# A nanobody interface on a PTS EIIA type-4 domain

A lysine projects from one helix of the target, a PTS EIIA type-4 domain-containing protein from Bacillota, and the starting nanobody surrounds it with two aspartates, a tyrosine and a leucine. All structures and effects described here come from computation, not experiment.

Target sequence: MERDNTILIVTHGNIGKELLDSASMFIKIEQQVHVIGLYADDDINDVHKKVENFISHHDAVLILTDLLSGATTRIAALSLQYPQVEVITGMNLVMLISAIRESLNYDVKTLAAVVKKTAVEDIVNVRKRIDDEE

Starting nanobody: QVQLVESGGGLVQAGGSLRLSCAASGFTIRTQYMRWYRQAPGKEREWVAAILGRDGDIYYADSVKGRFTISRDNAKNTVYLQMNSLKPEDTAVYYCNVLRRRLLYPDEYYWGQGTQVTVSA

Folding the sequences together gives this model.
Amino acid sequence: MERDNTILIVTHGNIGKELLDSASMFIKIEQQVHVIGLYADDDINDVHKKVENFISHHDAVLILTDLLSGATTRIAALSLQYPQVEVITGMNLVMLISAIRESLNYDVKTLAAVVKKTAVEDIVNVRKRIDDEE
Amino acid sequence: QVQLVESGGGLVQAGGSLRLSCAASGFTIRTQYMRWYRQAPGKEREWVAAILGRDGDIYYADSVKGRFTISRDNAKNTVYLQMNSLKPEDTAVYYCNVLRRRLLYPDEYYWGQGTQVTVSA
Repeated sequence: MERDNTILIVTHGNIGKELLDSASMFIKIEQQVHVIGLYADDDINDVHKKVENFISHHDAVLILTDLLSGATTRIAALSLQYPQVEVITGMNLVMLISAIRESLNYDVKTLAAVVKKTAVEDIVNVRKRIDDEE
Repeated sequence: QVQLVESGGGLVQAGGSLRLSCAASGFTIRTQYMRWYRQAPGKEREWVAAILGRDGDIYYADSVKGRFTISRDNAKNTVYLQMNSLKPEDTAVYYCNVLRRRLLYPDEYYWGQGTQVTVSA
């Protein structure tokens, strides 16, 4: 139970769904990953209730959002009242792959830190990296 | 090529201390994710401690917090696990692990062969 982390993706529109589809090219996707999209005509309160309802059915949840300064993160941040919830913003593909791959390896707080670190370290200026390695 | 060699295991009385070493070759540990895992008889392998990347961020499993200290010596290309206040429940084979990340290559995991730690009551 303590190490059975669930991944919840909360993004504007289809970003989360498409990233999850792409992640399946690299790793087997199981029932520990769920997606909630926020669409232009949604009531934000209804989406928040979907997130709250999802969290209530799981022991530990890592929420991945697309934008720091966006409604998805505001919705997710309301769930930080629960100590078993962590939120990481600015999701990229490697963040999602890392979260799935490592979900059984850490408690949720450590998982959040690891996937954030992995995501940030994957963002490089390739020219600079090649020049520095010469 | 890439190799991780653990050492420093042994038999120790409860309350005692051991220092494990993981000597790495074939890559430079400073920018990689270095981890310790352990596997007790009849149990699944479990994560113990991690020292990650250039910043050297450190994390511990709850069961070892305050008793174990992970560290690294980049000049010797070696990771350490200082284990204090050992308990019989710490008896396990301890494994060093790396998540190797390189520009232009896929991420790869490597494991050492392990070192036995036995803690007697």

Numbering is sequential along each chain, with no antibody scheme. Target residues are always labelled as such, like that lysine, target K117; all others belong to the binder. Each candidate is made from and compared with the parent sequence, the best design so far.

## The lysine site and the base of CDR3

Candidate 1 is D55→E + L99→I + L103→G. In CDR2, D55 forms a salt bridge with target K117. In CDR3, L99 has no stable contact and L103 rests against target R129. The modelled interaction gets stronger, and this becomes the parent sequence. E55 keeps the salt bridge, while I99 only grazes target E102 and G103 only grazes target R129. A longer acid or a more flexible loop may help, but the contacts show no clear cause.

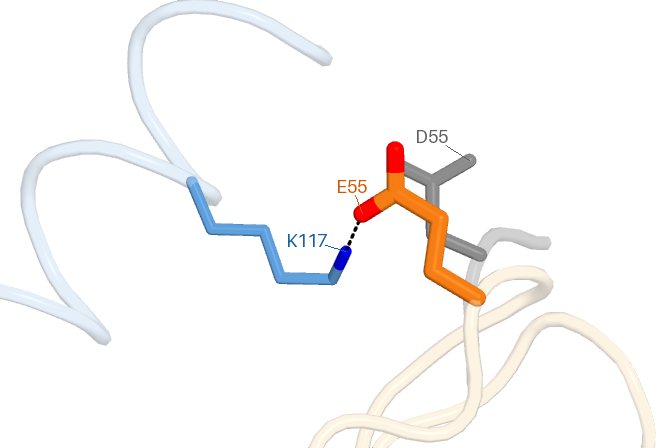
D55→E beside target K117, with the old side chain gray, the new one orange and the target's residues blue. Dashes in these pictures mark polar contacts in a single prediction; the text follows the consensus of the predictions, so the two can differ.

Candidate 2, Q32→S + M34→N + I99→L, changes two CDR1 residues that make no lasting contact and the isoleucine that brushes target E102. It is predicted to be neutral, so the parent sequence stays. None of the new residues engages the target, which probably explains the tolerance.

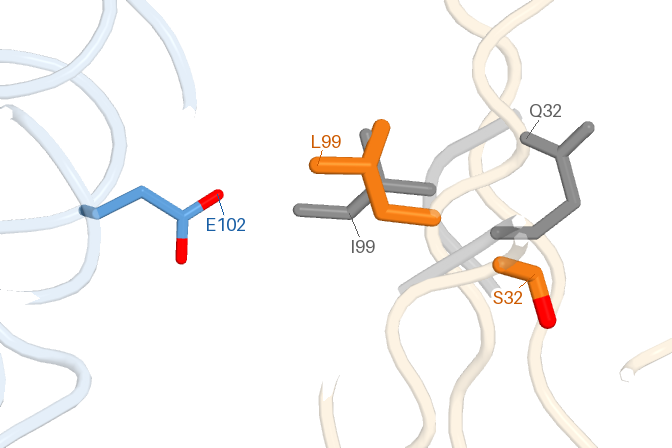
I99→L and Q32→S, shown with target E102.

## The helix face from target T110 to E121

Candidate 3 combines E55→W + Y59→Q + R101→T. E55 pairs with target K117, and Y59 in CDR2 covers target T110 and A113. Binder R101, in CDR3, lies on target T118 and pairs with target E121. The candidate is predicted to bind far more weakly and is dropped. It cannot be placed reliably on the target, plausibly because it gives up two salt bridges and an aromatic surface at once.

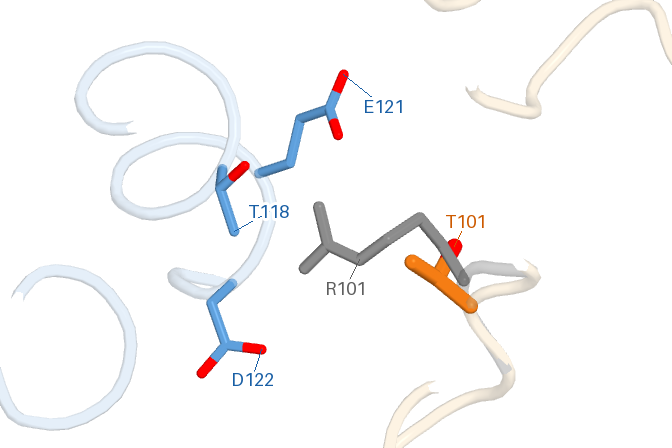
Binder R101→T laid onto the parent's pose, near target T118, E121 and D122.

Candidate 4 is Y33→S + L52→I + R101→N. Y33, in CDR1, packs against target K117 and E121 and hydrogen-bonds to target E121 and the backbone of target T118. L52 also touches target K117, and binder R101 pairs with target E121. The modelled interaction gets much weaker, and the swaps are discarded. No dependable binding geometry emerges. Serine is probably too short to stand in for tyrosine, and asparagine cannot supply the charge.

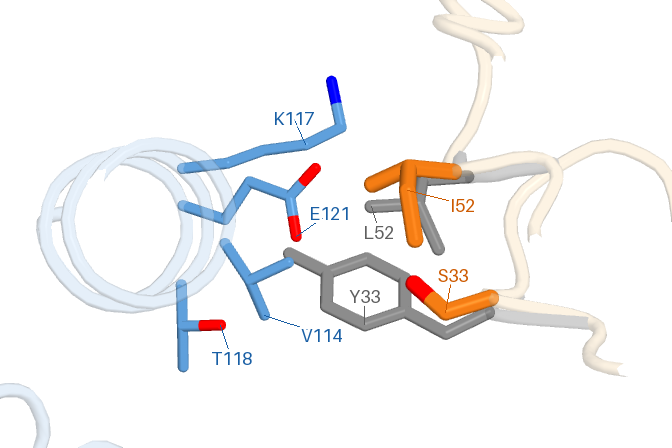
Y33→S and L52→I laid onto the parent's pose, with target V114, K117, T118 and E121.

Candidate 5, Y33→R + R35→F + Y59→F, alters both tyrosines on this helix along with R35, which forms a salt bridge with target E102 and a hydrogen bond with target Y106. The set is predicted to be strongly deleterious and is not kept. The complex is too uncertain to read, but phenylalanine can make neither polar bond of R35, and R33 would bring positive charge close to target K117.

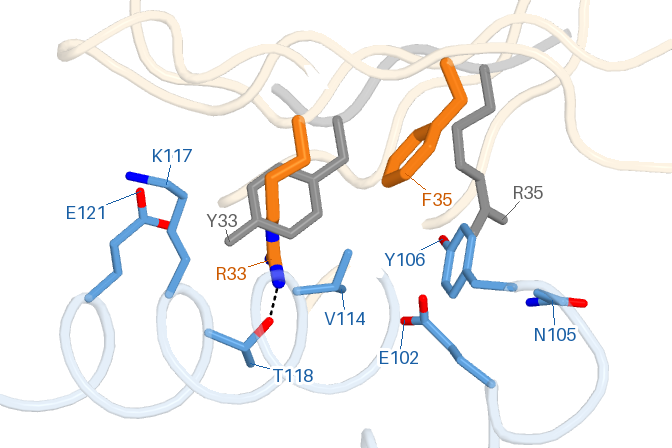
Y33→R and R35→F, with target residues including E102, Y106, K117 and E121.

Candidate 6 is G53→Y + Y59→W, both in CDR2. G53 just reaches target K117, and Y59 sits over target T110 and A113. Predicted binding is far weaker, leaving the parent sequence unchanged. The nanobody finds no well-defined position. Both swaps add bulk near the helix, so crowding is a reasonable guess.

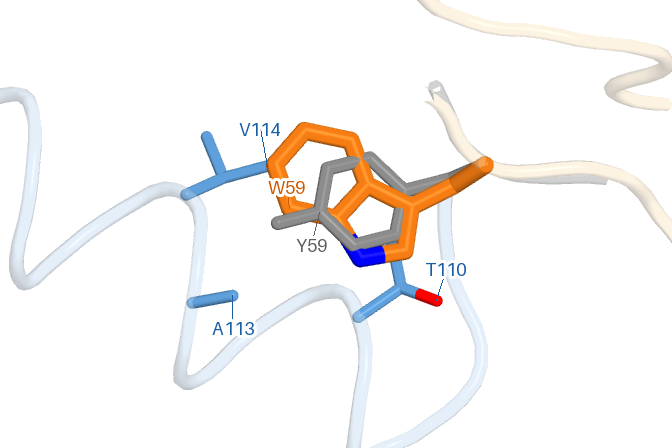
Y59→W beside target T110, A113 and V114.

Candidate 7 carries Y33→F + G53→D + R101→H. Y33 and binder R101 both bond to target E121, and G53 skims target K117. The modelled interaction weakens sharply, and the candidate is set aside without a trustworthy placement. Phenylalanine lacks the hydrogen-bonding hydroxyl and histidine is short and mostly uncharged, so target E121 may lose both partners. Replacing the glycine could also strain CDR2.

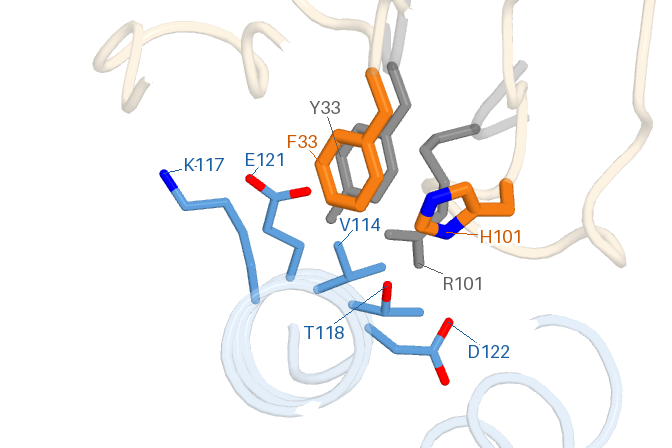
Binder Y33→F and R101→H, with target V114, K117, T118, E121 and D122.

## CDR3 at target R101, and the neighbouring loops

Candidate 8 is I99→L + L104→S + D107→P, all in CDR3. I99 lightly touches target E102, and the other two have no stable partner. It is predicted to bind more tightly and becomes the parent sequence. The nanobody shifts on the target, and the backbone of P107 hydrogen-bonds to target R101. L99 grazes target R101 and E102, while S104 stays free.

Unchanged residues adjust too. Y105 now packs against target F26, D57 packs against target K117, and Y33 trades packing on target E121 for target V114. Proline restricts the backbone and may hold the loop in a useful shape, although the three swaps cannot be separated.

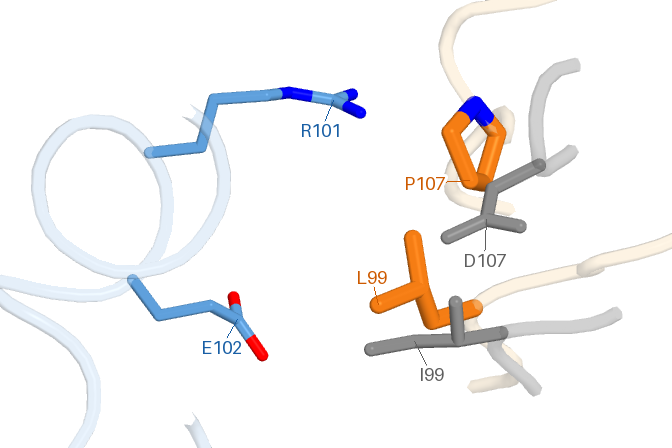
I99→L and D107→P near target R101 and E102.

Candidate 9 is R30→Y + E55→D + P106→K. R30 makes no lasting contact, E55 pairs with target K117 while lying near the like-charged target E121, and P106 leans on target R101. The combination is predicted to be highly deleterious and is rejected. No reliable complex forms in the model. Since aspartate at 55 makes the salt bridge in the starting design, suspicion falls more on K106, which removes a rigid residue and puts positive charge beside an arginine.

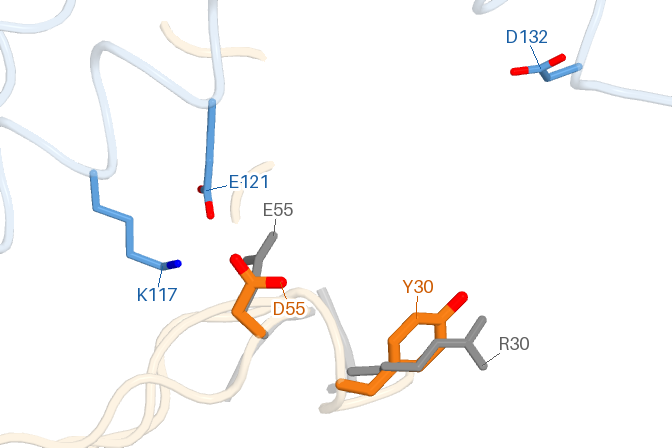
E55→D and R30→Y, with target K117, E121 and D132.

Candidate 10, R30→I + Y33→W, replaces the same free arginine and the tyrosine that now lies on target V114 and K117 and hydrogen-bonds to target T118 and E121. It is predicted to bind much more weakly, so the parent sequence stands. Its position is unresolved. Tryptophan is aromatic but larger and has no hydroxyl, so it probably fits this partly polar site poorly.

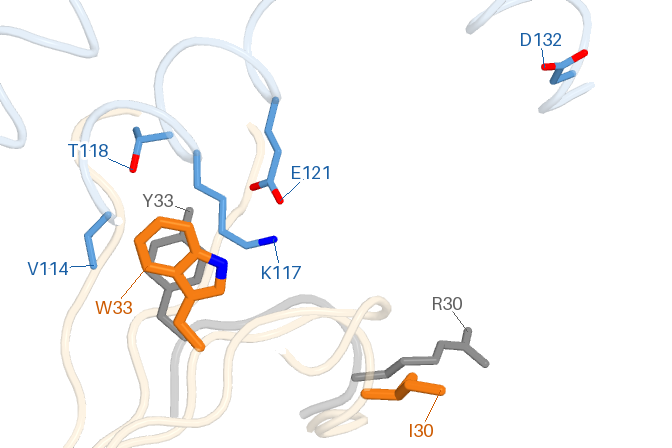
Y33→W and R30→I, with target V114, K117, T118, E121 and D132.

Candidate 11 makes E108→S + Y109→F at the end of CDR3. E108 brushes target R101, while Y109 packs against target R101 and E102 and hydrogen-bonds to the latter. The modelled interaction is essentially unchanged, and the swaps are not carried forward. S108 has no stable contact, and F109 keeps the packing without the hydrogen bond. Here the ring seems to matter more than the hydroxyl.

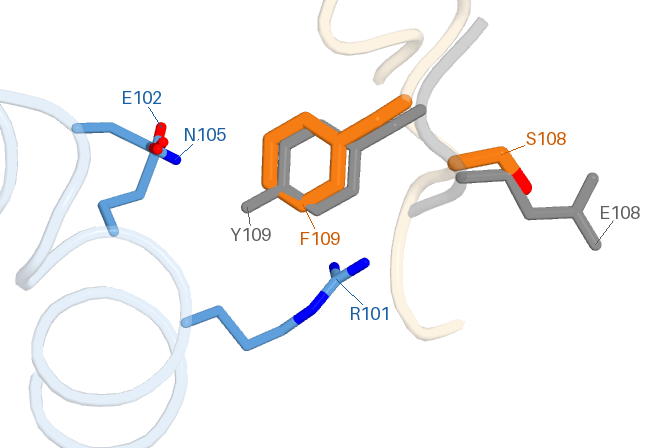
Y109→F and E108→S beside target R101, E102 and N105.

## The hydrophobic patch around target F26

Candidate 12 is R54→K + R102→A + Y105→L. Neither arginine holds a contact, and Y105 lies against target F26 and I97. Predicted binding becomes far weaker, and the candidate is dropped. L105 still reaches both residues, K54 stays free and A102 grazes target T118. P107 now packs against target R101 but loses its hydrogen bond there. P106 comes off that arginine, and D57 stops packing against target K117. The smaller leucine may seat the loop differently, though the arginine swaps could contribute.

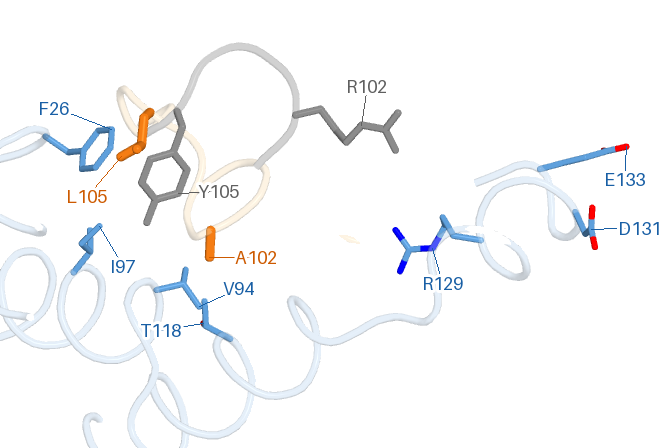
Y105→L and R102→A, with target residues including F26, V94, I97 and T118.

Candidate 13, P106→D + E108→L, changes the proline resting on target R101 and the glutamate that skims it. The pair is predicted to be severely deleterious and is not adopted. The model offers no credible placement. An aspartate could in principle pair with the arginine, so the result suggests that proline's shape counts for more than charge, although the effect of L108 is unknown.

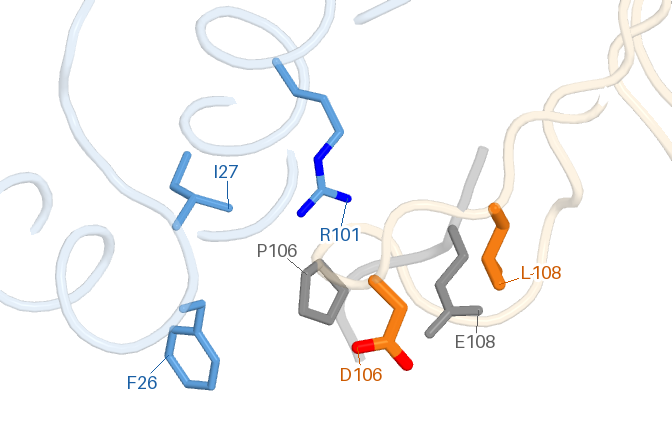
P106→D and E108→L near target F26, I27 and R101.

Candidate 14 is T31→S + Y105→M + P107→D. T31 has no stable partner, Y105 covers target F26 and I97, and the P107 backbone bonds to target R101. The modelled interaction gets much weaker, and the parent sequence is retained. S31 stays free, M105 still meets the patch, D107 forms a salt bridge with target R101, and Y33 gains a bond to the backbone of target T118. However, P106 and D57 lose their packing, as in candidate 12. The new polar bonds apparently cannot make up for losing the ring and the proline.

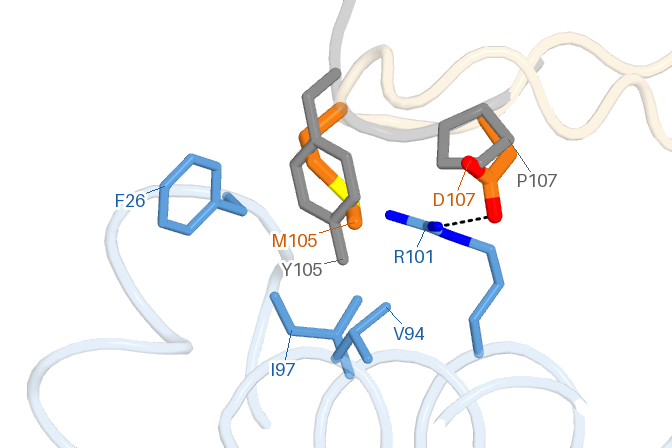
Y105→M and P107→D, with target F26, V94, I97 and R101.

Candidate 15, Y59→Q + Y105→D, replaces one tyrosine on target T110 and A113 and another on target F26 and I97. It is predicted to bind far more weakly and is discarded, with no settled geometry to inspect. Both sites lose a broad packing surface, and burying an aspartate against hydrophobic residues is likely to be costly.

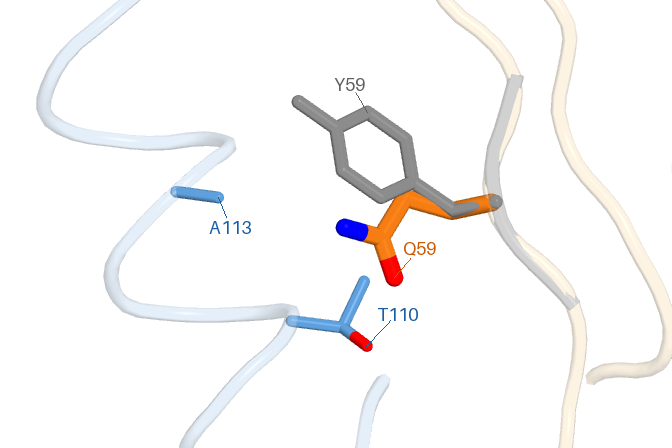
Y59→Q laid onto the parent's pose, beside target T110 and A113.

## Around target E102, and the CDR2 edge

Candidate 16 is R35→Q + L99→I + R101→I. R35 bonds to target E102 and Y106, L99 grazes target R101 and E102, and binder R101 pairs with target E121. The swaps are predicted to be strongly deleterious and are left behind. The binding mode is undefined. Isoleucine at 99 is tolerated in an earlier parent sequence, so losing two salt bridges is the likelier cause.

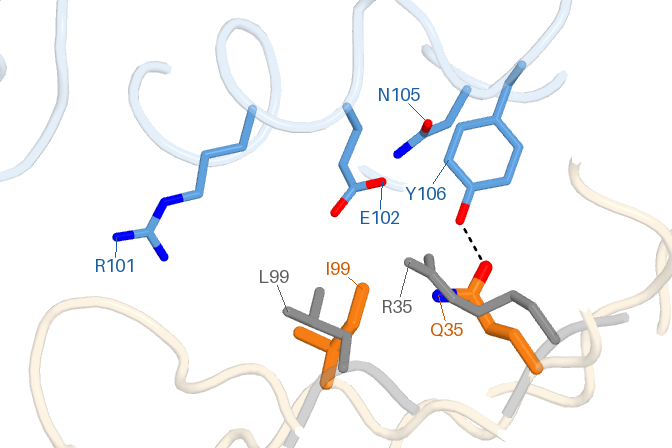
R35→Q and L99→I, with target R101, E102, N105 and Y106.

Candidate 17 is R35→K + D57→E + Y59→L. R35 bonds to target E102 and Y106, D57 packs and pairs with target K117, and Y59 covers target T110 and A113. The modelled interaction weakens greatly, so the parent sequence stays. No convincing complex results even though every charge is preserved. The salt bridges may need exact geometry, or the loss of the ring at 59 may be enough.

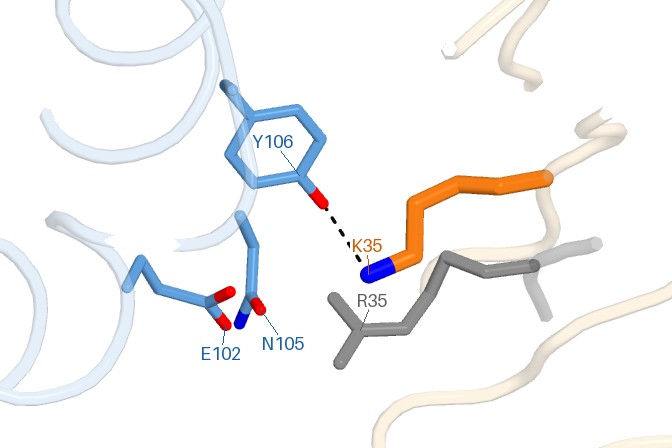
R35→K beside target E102, N105 and Y106.

Candidate 18, M34→N + R54→E, changes one residue in CDR1 and one in CDR2, neither in steady contact with the target. It is predicted to be beneficial and becomes the parent sequence. Neither new residue holds a contact, so direct contacts do not explain the gain. M34→N also appears in the neutral candidate 2, which hints at the charge reversal at 54 without isolating it.

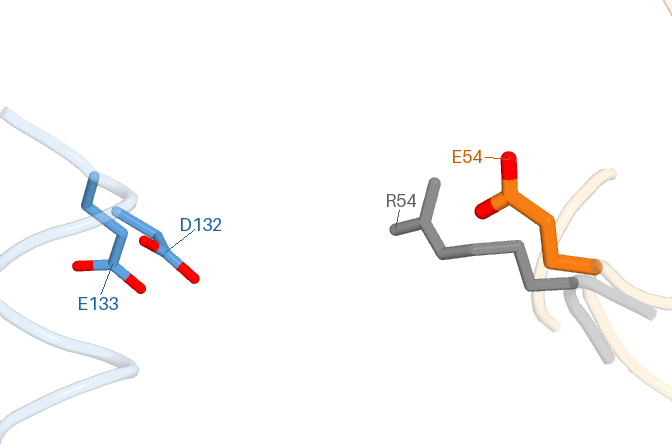
R54→E, shown with target D132 and E133.

## The whole interface

Candidate 18 is the best design overall and is predicted to bind far more tightly than the start, with a confidently modelled interface. It carries M34→N + R54→E + D55→E + L103→G + L104→S + D107→P, with position 99 back at leucine.

Final nanobody: QVQLVESGGGLVQAGGSLRLSCAASGFTIRTQYNRWYRQAPGKEREWVAAILGEEGDIYYADSVKGRFTISRDNAKNTVYLQMNSLKPEDTAVYYCNVLRRRGSYPPEYYWGQGTQVTVSA

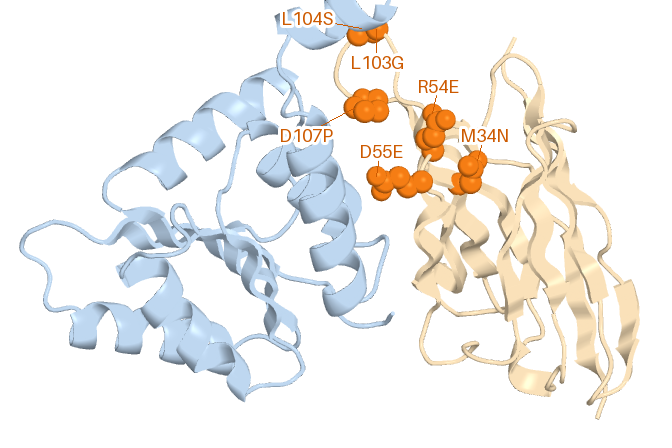
The final complex, with the target pale blue, the binder pale orange and side chains that differ from the start as orange spheres.

Every candidate changes several residues, so the preferences at single positions are inferences. Along the helix face, the predictions favor acids at 55 and 57 for target K117 and an arginine at 101 for target E121. They favor tyrosine at 33, which both packs and hydrogen-bonds, with L52 beside it and Y59 over target T110 and A113. Nearby, R35 serves target E102 and Y106, while the framework residues Y37 and W47 lie against target N105.

In CDR3, the predictions favor tyrosine at 105 on target F26, V94 and I97, prolines at 106 and 107 against target R101, and an aromatic ring at 109, where the hydroxyl appears optional.

They disfavor designs that replace Y33, R35, Y59 or binder R101, even with similar residues, as well as those that add a side chain at G53, put a charge at 106 or remove the ring at 105. The predicted gains come from keeping these anchors and varying the loop positions around them.